# Mutational analysis of a minibinder against a Notoacmeibacter DUF302 protein

The binder covers a largely helical surface of a DUF302 domain-containing protein from Notoacmeibacter, where alanine, isoleucine and leucine side chains lie among lysines and neutral polar residues. All structures and binding outcomes described here are computed, and none comes from an experiment.

Target sequence: MKYLGLTGAVALGLAGPAIAADSQMLTKNAEGSVDEVASRLVDVAKQAGAMIVARVDHAQNAASVEADMPPTVLVIFGNPKIGTSIIQSDRKAGLDLPIRVLIWQEGEVTKIGYLDPTVLASRYELDEGAKASIEKMAGALNKLTDAAATAK

Starting minibinder, 66 residues: NNSDDDIDDIFFFFLYAAMEQGDLTEEDVEAVLKRIEKMSDERFDALMRNDPEFRELVRKVLEMRQ

In silico complex, binder last:
């Protein structure tokens, strides 16, 4: 049995799956703490007529199992006036609705992230009305997250 | 960057979808009218000139109010 020399040639890592996941997420920097940004997002979403479904504090949940995690909050919100027609077009789209926005601490920077809603048009078999609604949803999310990102 | 205008735009966007499905309610009508009332004349005129869906929403809302 021969030894194969692996010196210097084996260090290549495969980062493909992590890179693919990041390419679907839109991210922004935000001013303030994670909790402040999440609260602003909830407020502007409500003002725009959305329903808040949940606010999940991942760091608090981690603490309940004695694990450390920097501040990480998931906000789930939606509007059935938009979501219903999308899900009626392809019910499997209900897996990705209502919209989820993640706010997390990365070093000294607060980040906001969400999956680009236009991906749903390629993921599911949606009619043209549902595709148009997704484009408007993408614009709405951009504006809501911009508003949440800025301290006033 | 007027965040109030952006928030109103998102609200109207939800209502455009409801309008196309025939799902506008009386509560929706009242909410649209309240936002229009608070909106500046300049903003209202710009929307009426530039946004066909806004024009149709206003027409529909007024029709539903008699």
């Amino acid at each position: 049995m021969k030894y194969l020399g692996l010196t210097g040639a084996v260090a290549l890592g495969l980062a493909g799956p992590a890179i693919a996941a990041d390419s679907q997420m839109l991210t922004k920097n935000a001013e303030g703490s994670v909790d402040e940004v999440a609260s602003r997002l909830v407020d502007v979403a409500k003002q725009a007529g959305a329903m808040i479904v949940a606010r999940v504090d991942h760091a608090q949940n981690a603490a309940s199992v004695e694990a450390d995690m920097p501040p990480t909050v998931l906000v789930i919100f939606g509007n059935p006036k938009i979501g219903t027609s999308i899900i009626q077009s392809d019910r499997k789209a209900g897996l990705d609705l209502p919209i989820r926005v993640l706010i997390w601490q990365e070093g000294e920077v607060t980040k906001i992230g969400y999956l680009d809603p236009t991906v749903l048009a390629s993921r599911y078999e949606l009619d043209e009305g549902a595709k148009a609604s997704i484009e408007k949803m993408a614009g709405a999310l951009n504006k809501l997250t911009d508003a949440a990102a800025t301290a006033k | 960057n007027n965040s109030d205008d952006d928030i109103d735009d998102i609200f109207f966007f939800f209502l455009y979808a409801a309008m196309e499905q025939g799902d506008l309610t009386e509560e929706d009508v009242e909410a649209v009218l309240k936002r229009i009332e608070k909106m500046s004349d300049e903003r209202f005129d710009a929307l009426m000139r530039n946004d066909p869906e806004f024009r149709e929403l206003v027409r529909k809302v007024l029709e539903m109010r008699q």

The starting design meets the target mainly through helix 1, with further contacts from helices 2 and 4. Each candidate carries one or more binder mutations and is compared with the running best from which it is made, initially the starting design.

## 1. Arg35→Gln

The Arg35→Gln candidate is predicted to bind more weakly than the running best. Arg35, on binder helix 2, donates a hydrogen bond to the backbone of target Gln47, whereas glutamine makes no lasting contact, probably for lack of reach. Salt bridges from binder Asp9 to target Lys143 and from binder Glu53 to target Lys136 also disappear.

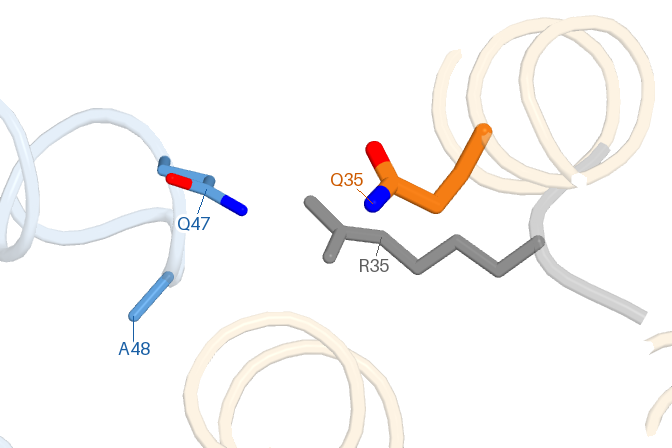
Arg35→Gln near target Gln47 and Ala48, with the old side chain in gray, the new one in orange and target residues in blue. The close-ups each come from a single predicted structure, whose polar contacts are dashed; only those that persist from model to model count as bonds in the text.

## 2. Phe14→Asn

Versus the running best, Phe14→Asn is predicted to bind worse. On helix 1, the phenylalanine rests against target Ala48, Ala50, Asn79 and Ile82. The candidate cannot be placed reliably on the target, so its contacts are unknown, but a small polar amide is plausibly a poor cover for this mostly nonpolar patch.

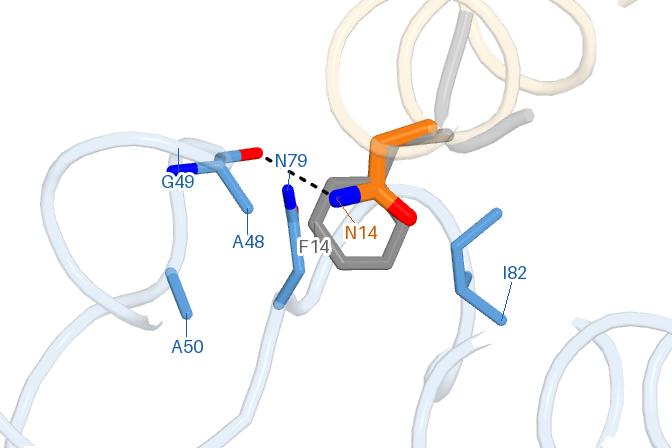
Phe14→Asn with target Ala48, Gly49, Ala50, Asn79 and Ile82.

## 3. Arg35→Ala

For Arg35→Ala, the computed change in binding is a decrease. Alanine loses the hydrogen bond to the backbone of target Gln47, and binder Phe13 parts from target Ala140. Together with the glutamine result, this suggests that the long, hydrogen-bonding arginine side chain is useful here.

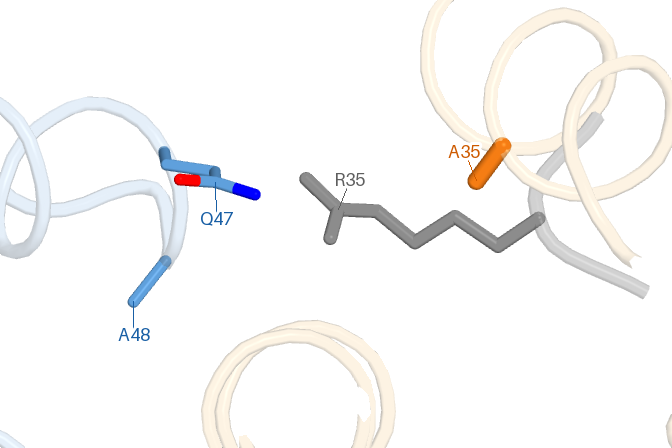
Arg35→Ala beside target Gln47 and Ala48.

## 4. Ile7→Leu/Ala17→Asp/Ala18→Tyr

With Ile7→Leu/Ala17→Asp/Ala18→Tyr, modelled binding is weaker than that of the running best. Beforehand, binder Ile7 meets target Gln47 and Ala48, while binder Ala17 and Ala18 meet target Ile82 and Lys81, respectively. No dependable arrangement emerges for the new complex. A carboxylate beside an isoleucine may be costly, but the effects of these helix 1 mutations cannot be separated.

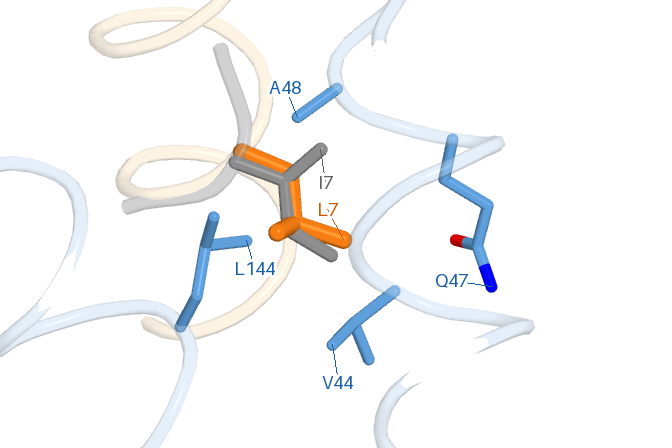
Ile7→Leu with target Val44, Gln47, Ala48 and Leu144.

## 5. Ile10→Lys

Relative to the running best, Ile10→Lys is expected to bind far worse. The helix 1 isoleucine nestles among target Ala48, Ala140, Lys143 and Leu144, and with lysine the binder's position becomes uncertain. A likely cause is the cost of burying a positive charge among nonpolar groups and next to a target lysine.

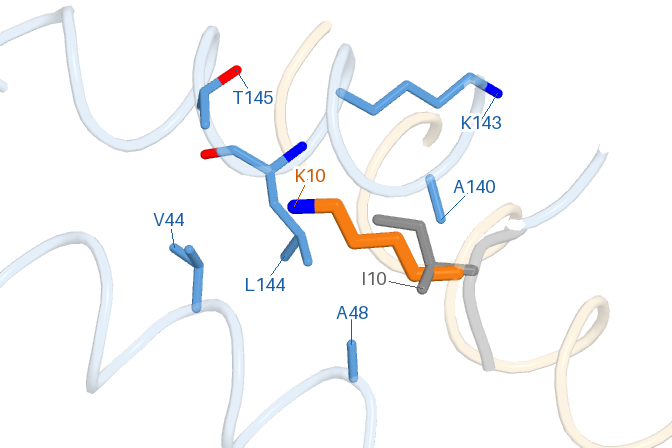
Ile10→Lys, superimposed on the earlier design's pose, with target Ala48, Ala140, Lys143 and Leu144.

## 6. Phe11→Ile

Predicted binding decreases with Phe11→Ile. The aromatic ring on helix 1 lies against target Ala48, while the isoleucine candidate has no well-defined binding mode. Both side chains are hydrophobic, so the size or flat shape of the ring may matter beyond its nonpolar character.

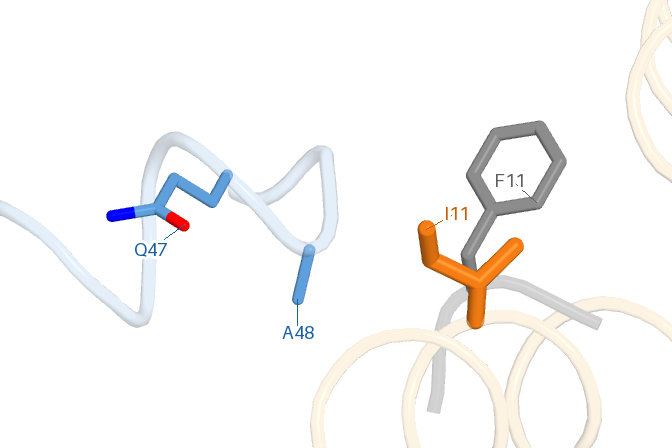
Phe11→Ile beside target Gln47 and Ala48.

## 7. Ile10→Asp/Phe11→Leu/Phe14→His

The Ile10→Asp/Phe11→Leu/Phe14→His candidate is predicted to bind much more weakly than the running best. The original side chains converge on target Ala48, and the contacts of their replacements cannot be assigned with confidence. Adding charge and polarity probably disrupts this hydrophobic cluster, although no single mutation can be blamed.

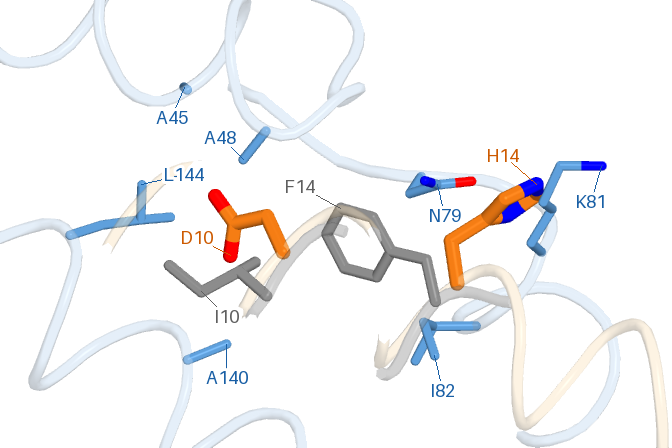
Phe14→His and Ile10→Asp, overlaid on the earlier design's pose, with target Ala48, Asn79, Ile82, Ala140 and Leu144.

## 8. Phe13→Met

Versus the running best, Phe13→Met is predicted to bind far better. Phenylalanine at this helix 1 position contacts target Ala140, whereas methionine reaches target Ile82 and Lys136. Binder Phe14 also gains contact with target Lys81. A flexible, unbranched side chain may follow this surface more closely than a rigid ring can. The candidate becomes the running best.

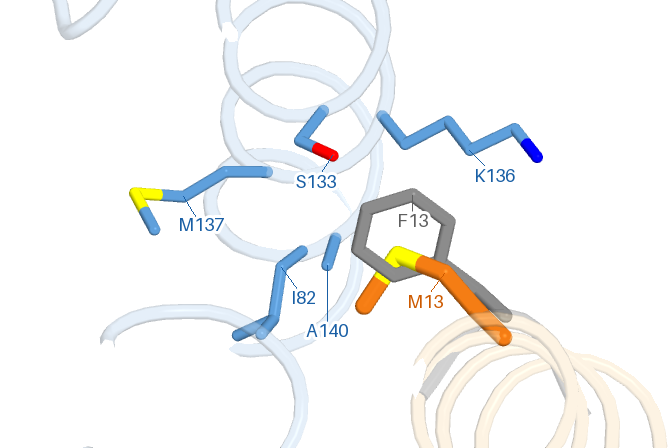
Phe13→Met with target Ile82, Ser133, Lys136, Met137 and Ala140.

## 9. Leu15→Ala

For Leu15→Ala, computed binding shows essentially no change. In the running best, this helix 1 leucine leans on target Lys81, while alanine has no persistent partner. The leucine contact therefore appears to contribute little. The mutation is not carried forward.

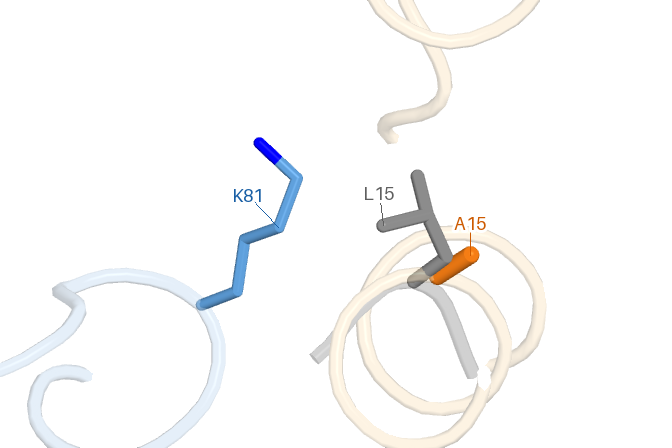
Leu15→Ala beside target Lys81.

## 10. Met13→Leu/Ala18→Tyr/Asp28→Glu

With Met13→Leu/Ala18→Tyr/Asp28→Glu, the binder is expected to bind more weakly than the running best. Binder Leu13 keeps the contact with target Lys136 but not that with Ile82. Binder Tyr18 still meets target Lys81, and Glu28 on binder helix 2 preserves the salt bridge to that lysine while also lying against it. Binder Phe14 loses touch with the same lysine. Either branching at position 13 or crowding around the lysine could account for the result.

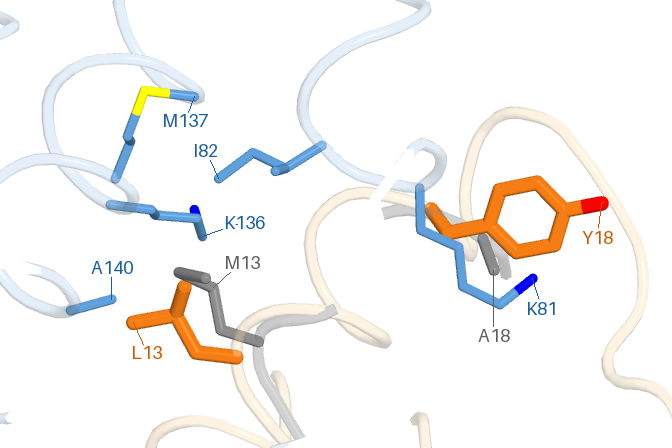
Met13→Leu and Ala18→Tyr with target Lys81, Ile82, Lys136, Met137 and Ala140.

## 11. Phe14→Val

Compared with the running best, Phe14→Val is predicted to bind far worse. Valine still reaches target Asn79 and Lys81 but gives up target Ala48, Gly49, Ala50 and Ile82. Binder Met13 also leaves target Ile82, and its new contacts with target Gly139 and Lys143 evidently do not compensate. Valine seems too small to fill the space left by the ring.

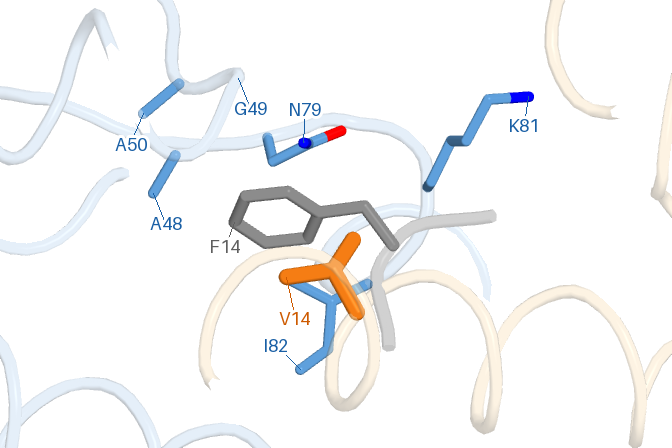
Phe14→Val with target Ala48, Gly49, Ala50, Asn79, Lys81 and Ile82.

## 12. Ile7→Glu/Leu15→Ile/Ala18→Met

The modelled effect of Ile7→Glu/Leu15→Ile/Ala18→Met is a large decrease in binding. In the running best, Ile7 covers target Val44, Gln47 and Ala48, and binder Leu15 and Ala18 adjoin target Lys81. The mutated binder cannot be positioned with confidence. A charge on the largely nonpolar patch beneath position 7 is a plausible cause, but it is not tested alone.

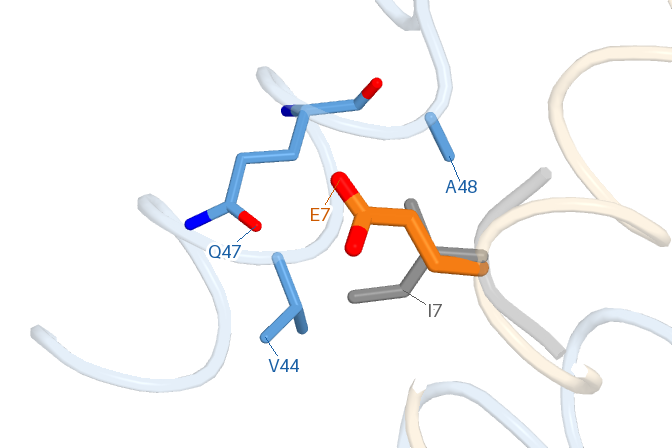
Ile7→Glu, superimposed on the earlier design's pose, with target Val44, Gln47 and Ala48.

## 13. Ile10→Val

The Ile10→Val candidate is predicted to bind more strongly than the running best. Valine retains target Ala48, Ala140 and Leu144 and picks up target Lys143, against which binder Asp9 now also rests. Binder Met13 shifts from target Ile82 and Lys136 to target Gly139 and Lys143. Removing one carbon while keeping the side chain nonpolar may let helix 1 settle more snugly. Val10 joins Met13 in the running best.

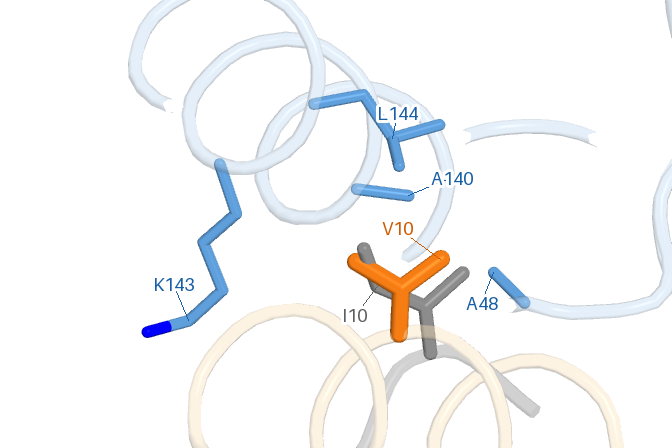
Ile10→Val with target Ala48, Ala140, Lys143 and Leu144.

## 14. Ala17→Leu

Versus the running best, Ala17→Leu is expected to bind about equally well. Leucine maintains the contact with target Ile82 and extends to target Lys136. Binder Met13 returns to those same residues, leaving target Gly139, Ala140 and Lys143, so gains and losses may cancel. The running best keeps Ala17.

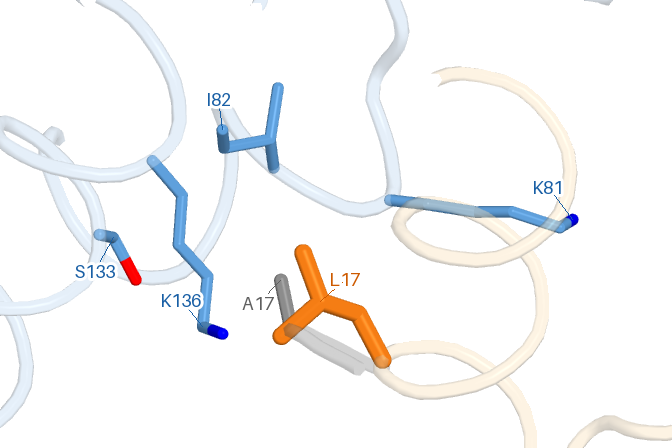
Ala17→Leu with target Lys81, Ile82, Ser133 and Lys136.

## 15. Ile7→Trp/Phe11→Tyr/Gln21→Val

For Ile7→Trp/Phe11→Tyr/Gln21→Val, computed binding falls sharply. Binder Ile7 and Phe11 originally share the surface around target Ala48, while Gln21, farther along helix 1, meets target Ser85. The candidate yields no trustworthy bound geometry. The larger aromatics may fit poorly, or the shorter valine may miss the serine, but the individual effects are unresolved.

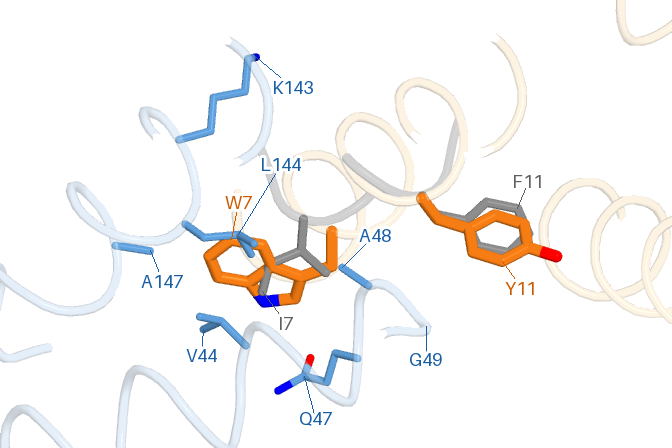
Ile7→Trp and Phe11→Tyr with target Val44, Gln47, Ala48, Leu144 and Ala147.

## 16. Ser3→Glu/Asp6→Ala/Leu15→Met

With Ser3→Glu/Asp6→Ala/Leu15→Met, predicted binding is stronger than that of the running best. Near the start of helix 1, Ser3 only grazes target Ala147, whereas glutamate forms a salt bridge with target Lys152. Alanine at position 6 gives up the aspartate's salt bridge to target Lys143 and just brushes that residue. Binder Leu15 has no stable contact at this stage, but methionine reaches target Lys81, which binder Phe14 releases.

The new contacts may outweigh those lost, although no mutation can be credited individually. All three pass into the running best.

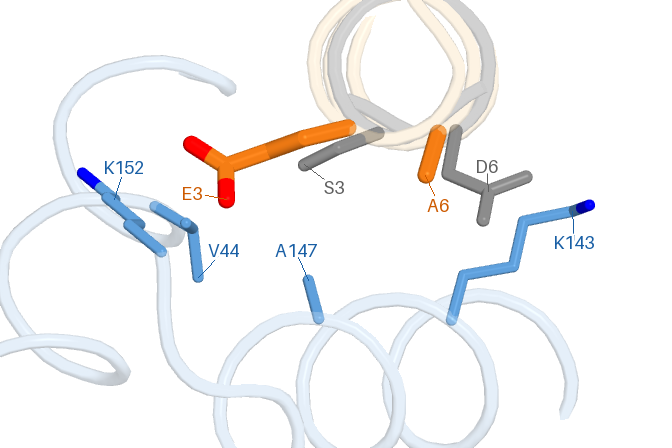
Ser3→Glu and Asp6→Ala with target Val44, Lys143, Ala147 and Lys152.

## 17. Val10→Glu

Relative to the running best, Val10→Glu is predicted to bind far worse. Valine sits among target Ala48, Ala140, Lys143 and Leu144, and glutamate leaves the binding mode undetermined. Despite the nearby lysine, stripping water from a carboxylate here is probably too costly. Taken with Ile10→Lys, the result suggests that this site disfavors charge of either sign.

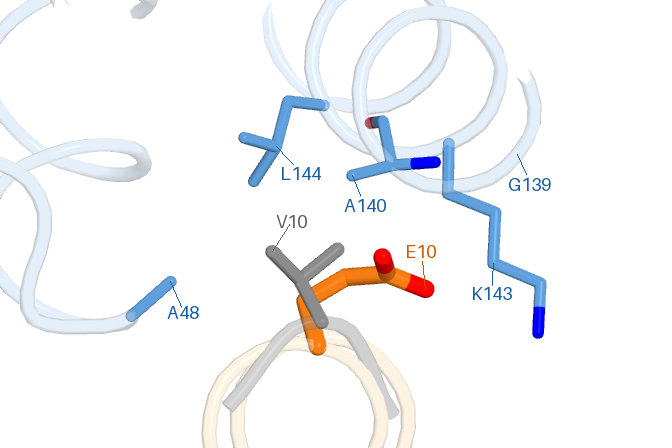
Val10→Glu with target Ala48, Gly139, Ala140, Lys143 and Leu144.

## 18. Phe14→Ile

Modelled binding is essentially unchanged by Phe14→Ile. Isoleucine loses target Ala48, Gly49 and Ala50, keeps target Asn79 and Ile82, and adds target Lys81. Unlike valine, it still reaches target Ile82, which suggests that sufficient nonpolar bulk matters more than aromaticity, although the two mutations are made in different backgrounds. The running best keeps Phe14.

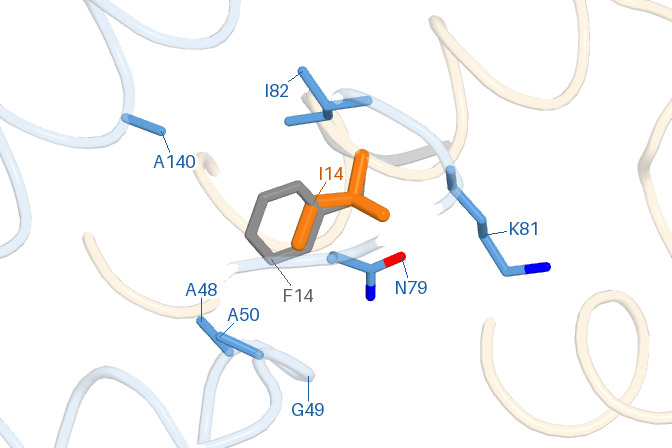
Phe14→Ile with target Ala48, Gly49, Ala50, Asn79, Lys81 and Ile82.

## Final design

Candidate 16 is the best overall, differing from the start by Ser3→Glu/Asp6→Ala/Ile10→Val/Phe13→Met/Leu15→Met. It is predicted to bind far better than the starting design, and its interface is modelled with confidence.

Final sequence: NNEDDAIDDVFFMFMYAAMEQGDLTEEDVEAVLKRIEKMSDERFDALMRNDPEFRELVRKVLEMRQ

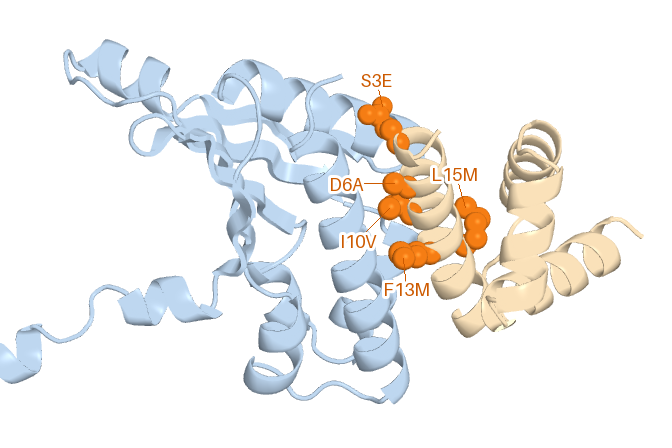
The whole final complex, with the target in pale blue, the binder in pale orange and the side chains that differ from the start as orange spheres.

## What the predictions favor

The predictions favor a helix whose nonpolar face covers target Ala48, Ile82, Ala140 and Leu144, with binder positions 10, 11, 13 and 14 carrying the interface. Position 10 prefers a compact hydrophobic residue, valine over isoleucine, and position 13 prefers flexible methionine to phenylalanine. Position 11 does better with phenylalanine than with isoleucine, whereas position 14 accepts either. Position 17 tolerates alanine or leucine. Binder Ile7 seems worth keeping, though its replacements are examined only in combination.

Around this core, the favored design pairs binder Glu3, Asp9, Asp28 and Glu53 with target Lys152, Lys143, Lys81 and Lys136, respectively, and retains Arg35 to reach the backbone of target Gln47. Not every salt bridge appears essential, since binder Glu3, Ala6 and Met15 improve predicted binding as a set while sacrificing that of Asp6.

The predictions argue most strongly against a charge at binder position 10 and valine at position 14. They also disfavor asparagine at position 14 and shortening Arg35 to glutamine or alanine.